Mutational analysis of a nanobody designed against an antibiotic biosynthesis monooxygenase

The target was an antibiotic biosynthesis monooxygenase from the Terrabacteria group, with the sequence: MTTMFVRHKVNDYGQWKRAYDEVASVRKAKGVTAASVHRDAKDPNTIIITHQFQNLDAAMAFANSEDLKSAMMKAGVSGPPEFWFSEDIERTPY

The starting nanobody, numbered sequentially rather than by an antibody scheme, was: QVQLVETGGGLVQPGGSLKLSCAASGSTSGLTGMGWYRQAPGKQRELVATMWGDLPIYSEDSVKGRFTISRDNAKNTVYLQMNSLKPEDTAVYYCNAVVIRYRQTNYWGQGTQVTVSS

All structures and binding effects described here were computed, and however plausible, they remain unmeasured predictions.

The first candidate, W52V/Q104M, was predicted to bind far more weakly than the starting design. Binder Trp52 in CDR2 had rested against target Lys69, Met72, Pro80, Pro81 and Phe83, while Gln104 in CDR3 had hydrogen-bonded to the backbone of target Phe83. Valine is much smaller than tryptophan, and methionine lacks glutamine's amide. No reliable complex was obtained, and either loss could have been responsible.

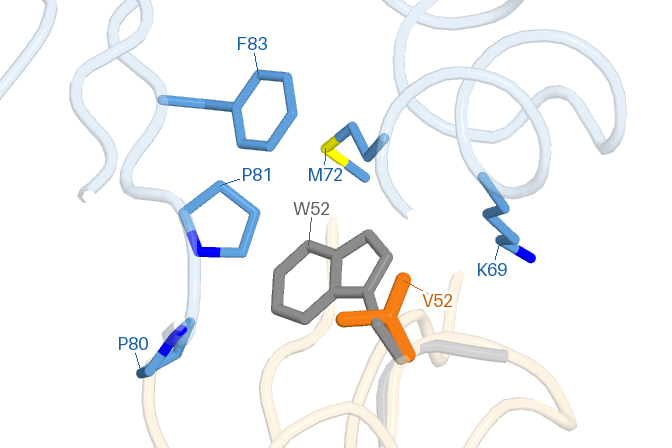
W52V laid onto the earlier pose, with the old side chain gray, the new one orange, and target Lys69, Met72, Pro80, Pro81 and Phe83 blue. These views use one predicted model apiece and draw its polar contacts as dashes; the text counts only contacts that most of the models share.

G30Q/Y102L was also expected to be a much weaker binder. Gly30 in CDR1 had only grazed target Asn64, whereas Tyr102 in CDR3 had packed against target Leu56 and Met60 and hydrogen-bonded to Asp57. Losing the ring and hydroxyl was the likelier cause, although the mutations were not separated and the binding mode was uncertain.

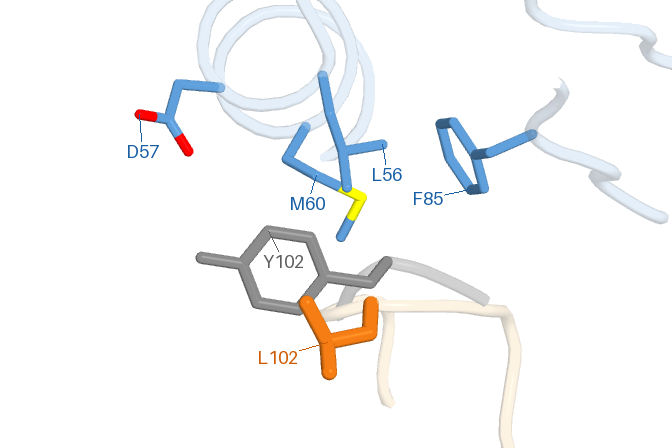
Y102L with target Leu56, Asp57, Met60 and Phe85.

The CDR2 mutation Y58F was predicted to be beneficial and gave a new best design so far. Tyrosine had lain against target Gly79, but phenylalanine merely brushed Ser78. Binder Thr32 gained contact with target Lys69, while binder Trp52 and Ile57 lost target Met72 and Val77, respectively. These shifts did not readily explain the improvement.

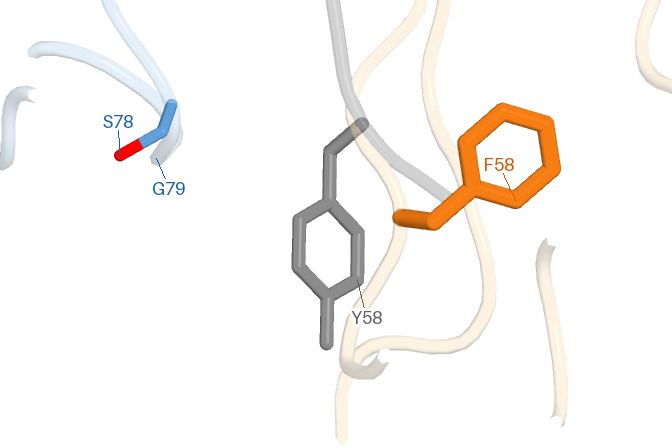
Y58F with target Ser78 and Gly79.

Adding L55F/I100L was predicted to tighten binding greatly, and both mutations were carried forward. In CDR2, Leu55 had contacted target Met72, Met73 and Val77; phenylalanine instead lay along the helical residues Lys69, Ser70 and Met73. In CDR3, Leu100 retained the backbone hydrogen bond to target Asn64 and the packing on Ala63 and Phe83, but gave up isoleucine's packing on Asn64 and Phe85. A flat ring may have suited the helix surface, though neither mutation was tested alone.

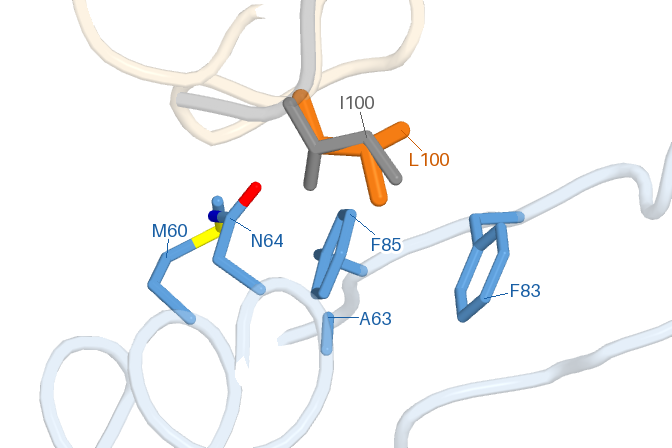
I100L with target Met60, Ala63, Asn64, Phe83 and Phe85.

T32Y, in CDR1, was predicted to be deleterious relative to this design. Threonine's hydrogen bond to target Asn64 gave way to packing on Ala63, Lys69, Pro81 and Phe83 and a backbone hydrogen bond with Lys69. Binder Trp52 shifted off target Phe83 toward Met72, Val77 and Gly79, suggesting that the bulky tyrosine competed for its space.

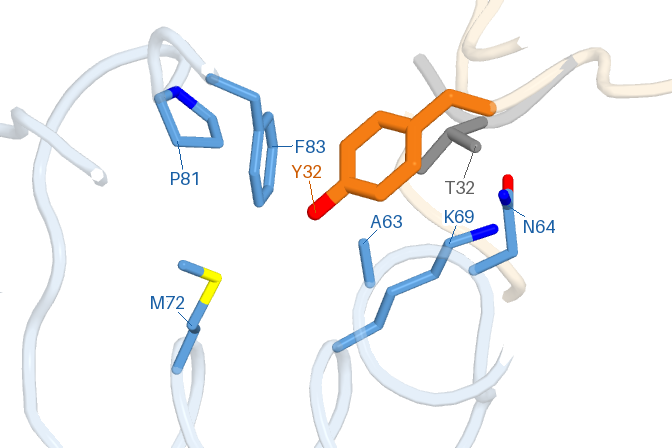
T32Y with target Ala63, Asn64, Lys69, Met72, Pro81 and Phe83.

Much weaker binding was predicted for F55I. Isoleucine still reached target Lys69 and Met73, but not Ser70. Binder Phe58 also left target Ser78 and Gly79, and binder Leu100 lost its backbone hydrogen bond to target Asn64. The side chain, branched close to the backbone, may have fitted the helix poorly and unsettled the wider interface.

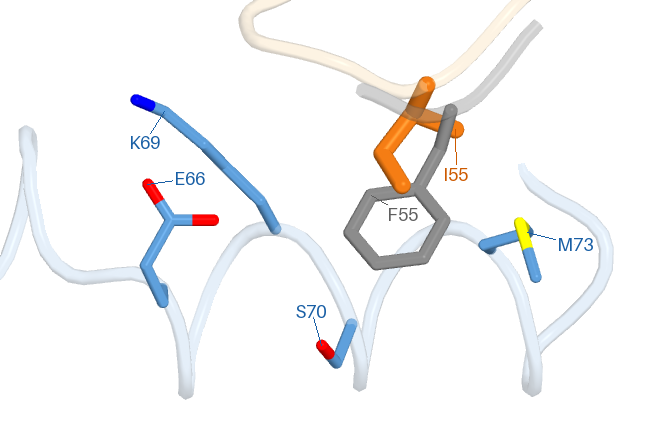
F55I with target Glu66, Lys69, Ser70 and Met73.

T32L was expected to be a far weaker binder than the best design so far. Leucine packed on target Asn64 and Phe83 but could not replace threonine's hydrogen bond. Binder Leu100 moved from target Ala63 and Phe83 to Met60 and Phe85, losing its backbone bond to Asn64. As with tyrosine, a larger residue at position 32 appeared to displace a neighbor.

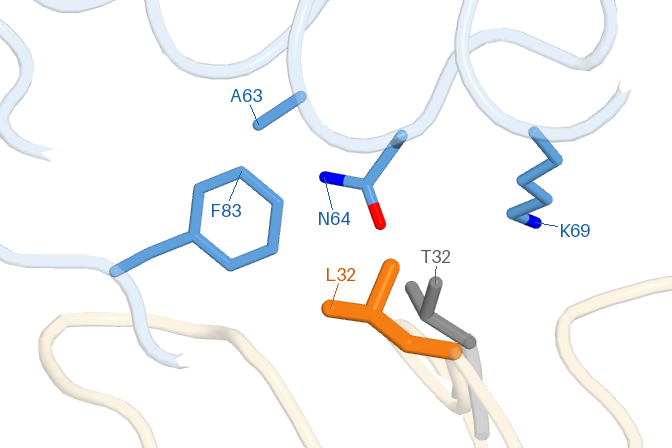
T32L with target Ala63, Asn64, Lys69 and Phe83.

The reversion F58Y was predicted to be neutral, and Phe58 was kept. Both rings packed on target Ser78 and Gly79, so the earlier advantage of removing the hydroxyl seemed to depend on the surrounding sequence.

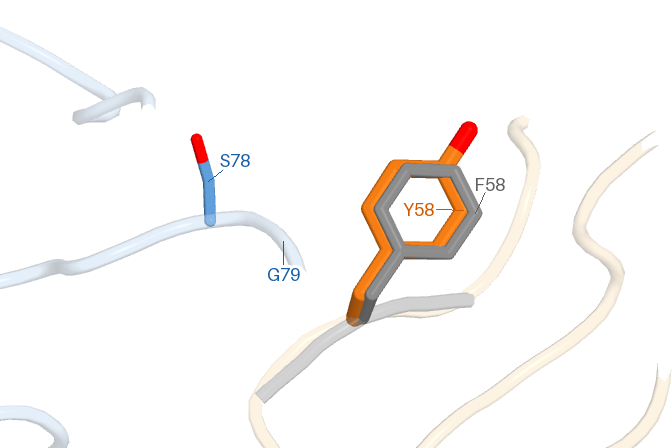
F58Y with target Ser78 and Gly79.

G30N left predicted binding essentially unchanged and was not adopted. Like glycine, asparagine made only glancing contact with target Asn64, and its amide found no hydrogen-bonding partner on the target.

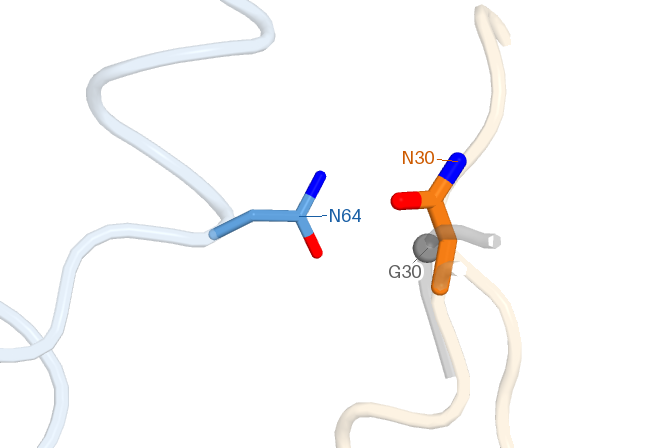
G30N with target Asn64.

The candidate T32D/Y102I was predicted to be strongly deleterious. Asp32 exchanged the hydrogen bond to target Asn64 for a salt bridge with Lys69. Ile102 lost tyrosine's bond to target Asp57 and scarcely reached Leu56, Met60 and Phe85. The charge pair did not rescue the combination, which, like the earlier candidate carrying Y102L, may have suffered from the missing aromatic ring.

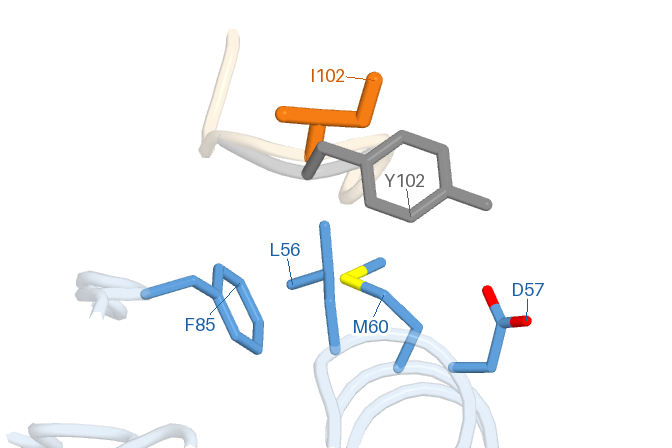
Y102I with target Leu56, Asp57, Met60 and Phe85.

G30L/P56L was expected to be a stronger binder and became the best design so far. Leu30 packed against target Asn64, which glycine had only skimmed. In CDR2, Pro56 had hardly met target Met73, whereas leucine engaged Lys69, Met72 and Met73. Binder Thr32 switched its hydrogen bond from target Asn64 to Lys69, and binder Phe58 gained target Val77 and Pro80. Covering the methionines with a nonpolar side chain plausibly helped, but the credit could not be divided between the mutations.

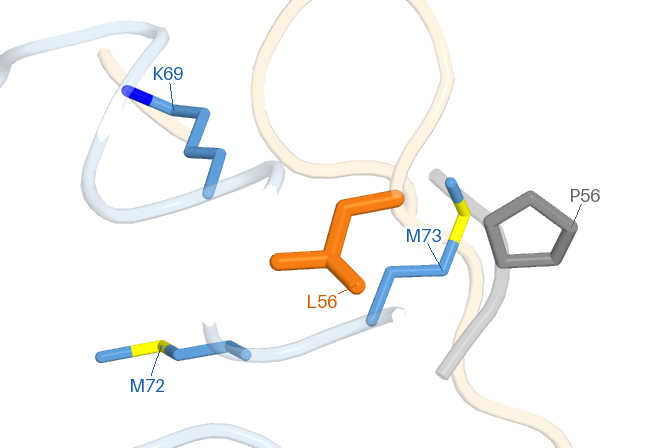
P56L with target Lys69, Met72 and Met73.

Against this design, W52I/Q104L was predicted to bind far more weakly. It removed the indole that contacted target Lys69, Pro80, Pro81 and Phe83, together with the amide that bonded to the Phe83 backbone. Again, no dependable binding mode emerged. At least one of these binder residues therefore seemed important, but they were only ever changed together.

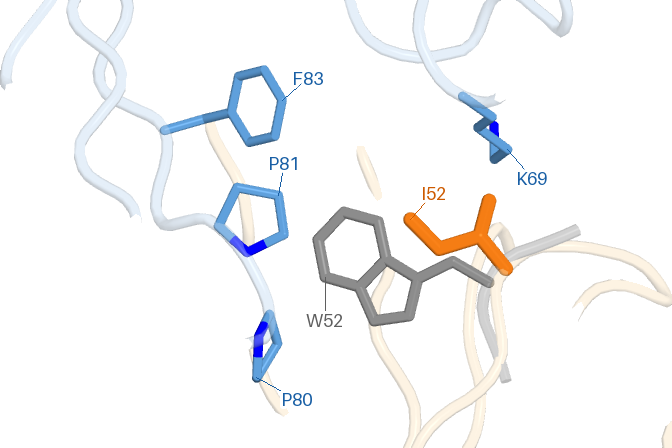
W52I laid onto the earlier pose, with target Lys69, Pro80, Pro81 and Phe83.

A neutral effect was predicted for L56F/F58K, which was not retained. Binder Phe56 kept only target Met73 among leucine's partners, and Lys58 made no lasting contact where phenylalanine had spanned target Val77 to Pro81. Binder Thr50 and Trp52 also lost target Pro80. However, binder Phe55 picked up target Met72 and Val77, and binder Asp54 moved away from the like-charged target Glu66, which may have compensated.

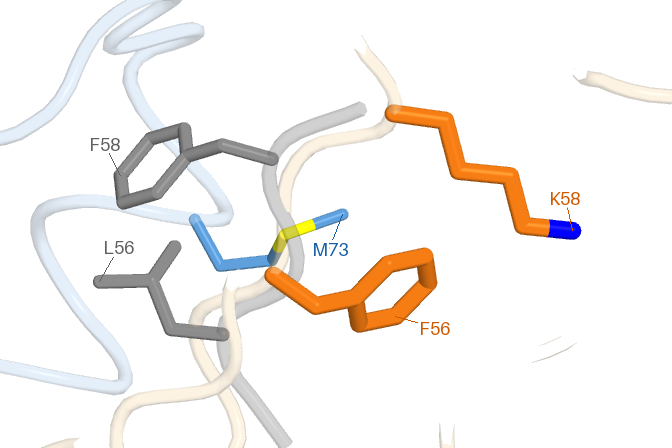
L56F/F58K with target Met73, the old binder laid onto the new pose.

D54Y/F55R was expected to bind about as well as the best design so far, which remained in place. In CDR2, Tyr54 replaced the proximity of two negative charges with packing on target Glu66 and a backbone hydrogen bond to it. Arg55 retained target Met73 but lost Lys69 and Ser70. A gain may have offset a loss, or flexible arginine may have been easier to accommodate than isoleucine.

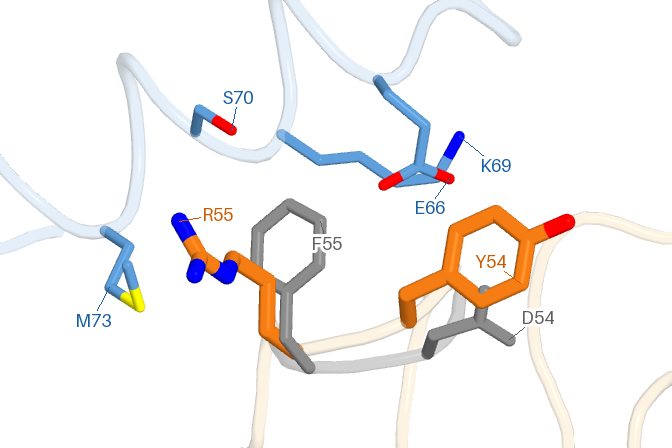
D54Y/F55R with target Glu66, Lys69, Ser70 and Met73.

L100I/Y102W was likewise predicted to be neutral and was set aside. Ile100 preserved the backbone bond to target Asn64 and the contact with Phe83, trading Ala63 for Phe85. Trp102 only lightly touched target Leu56, Met60 and Phe85, much as isoleucine had, so contacts alone did not explain why this candidate was tolerated.

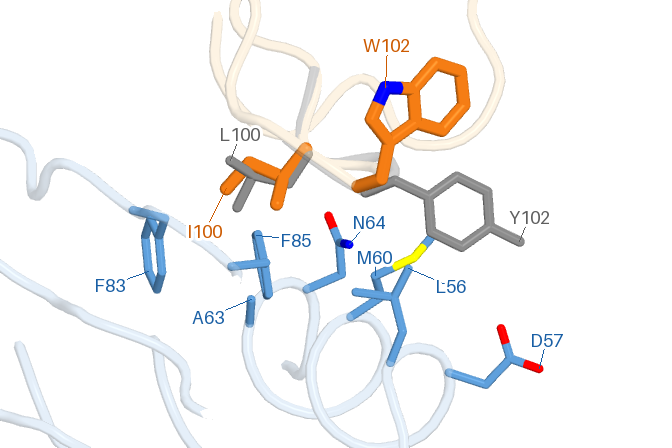
L100I/Y102W with target Leu56, Asp57, Met60, Ala63, Asn64, Phe83 and Phe85.

For L30H, no appreciable change in binding was predicted, and leucine stayed. Histidine packed on target Asn64 just as leucine had, suggesting that this contact did not require a purely nonpolar side chain.

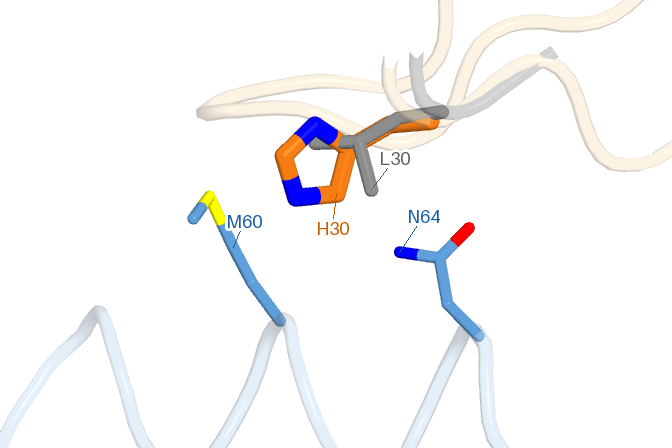
L30H with target Met60 and Asn64.

The best design overall carried G30L/L55F/P56L/Y58F/I100L. It had a confidently modelled interface and was predicted to bind far more tightly than the starting nanobody. Its sequence was: QVQLVETGGGLVQPGGSLKLSCAASGSTSLLTGMGWYRQAPGKQRELVATMWGDFLIFSEDSVKGRFTISRDNAKNTVYLQMNSLKPEDTAVYYCNAVVLRYRQTNYWGQGTQVTVSS

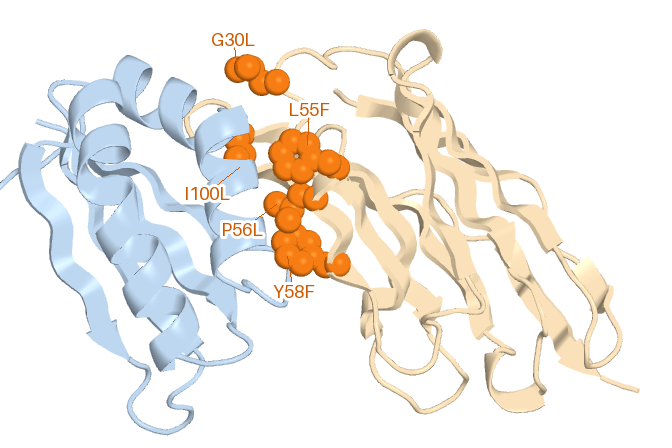
The final complex, with the target pale blue, the binder pale orange and side chains differing from the start as orange spheres.

Taken together, the predictions favored broad, largely nonpolar coverage of this target by CDR2. Binder Trp52 lay against target Lys69, Pro80, Pro81 and Phe83, while binder Phe55 and Leu56 covered the helix from Lys69 to Met73. Binder Phe58 lay on the target loop from Val77 to Pro81, with binder Leu47 and Thr50 also meeting Pro80, although position 58 accepted other residues. In CDR3, the favored arrangement was leucine or isoleucine at position 100 with its backbone bonded to target Asn64, an aromatic residue at 102 near target Leu56 and Met60, and Gln104 bonded to the target Phe83 backbone. In CDR1, position 32 was best served by the small, hydrogen-bonding threonine, whereas position 30 was permissive.

The predictions argued against bulky residues at binder position 32, isoleucine at 55, and joint replacement of Trp52 and Gln104 with aliphatic residues. They also disfavored leucine or isoleucine at 102, though only in paired mutations. Added contacts, even a salt bridge, did not ensure tighter predicted binding when established interactions were lost alongside them.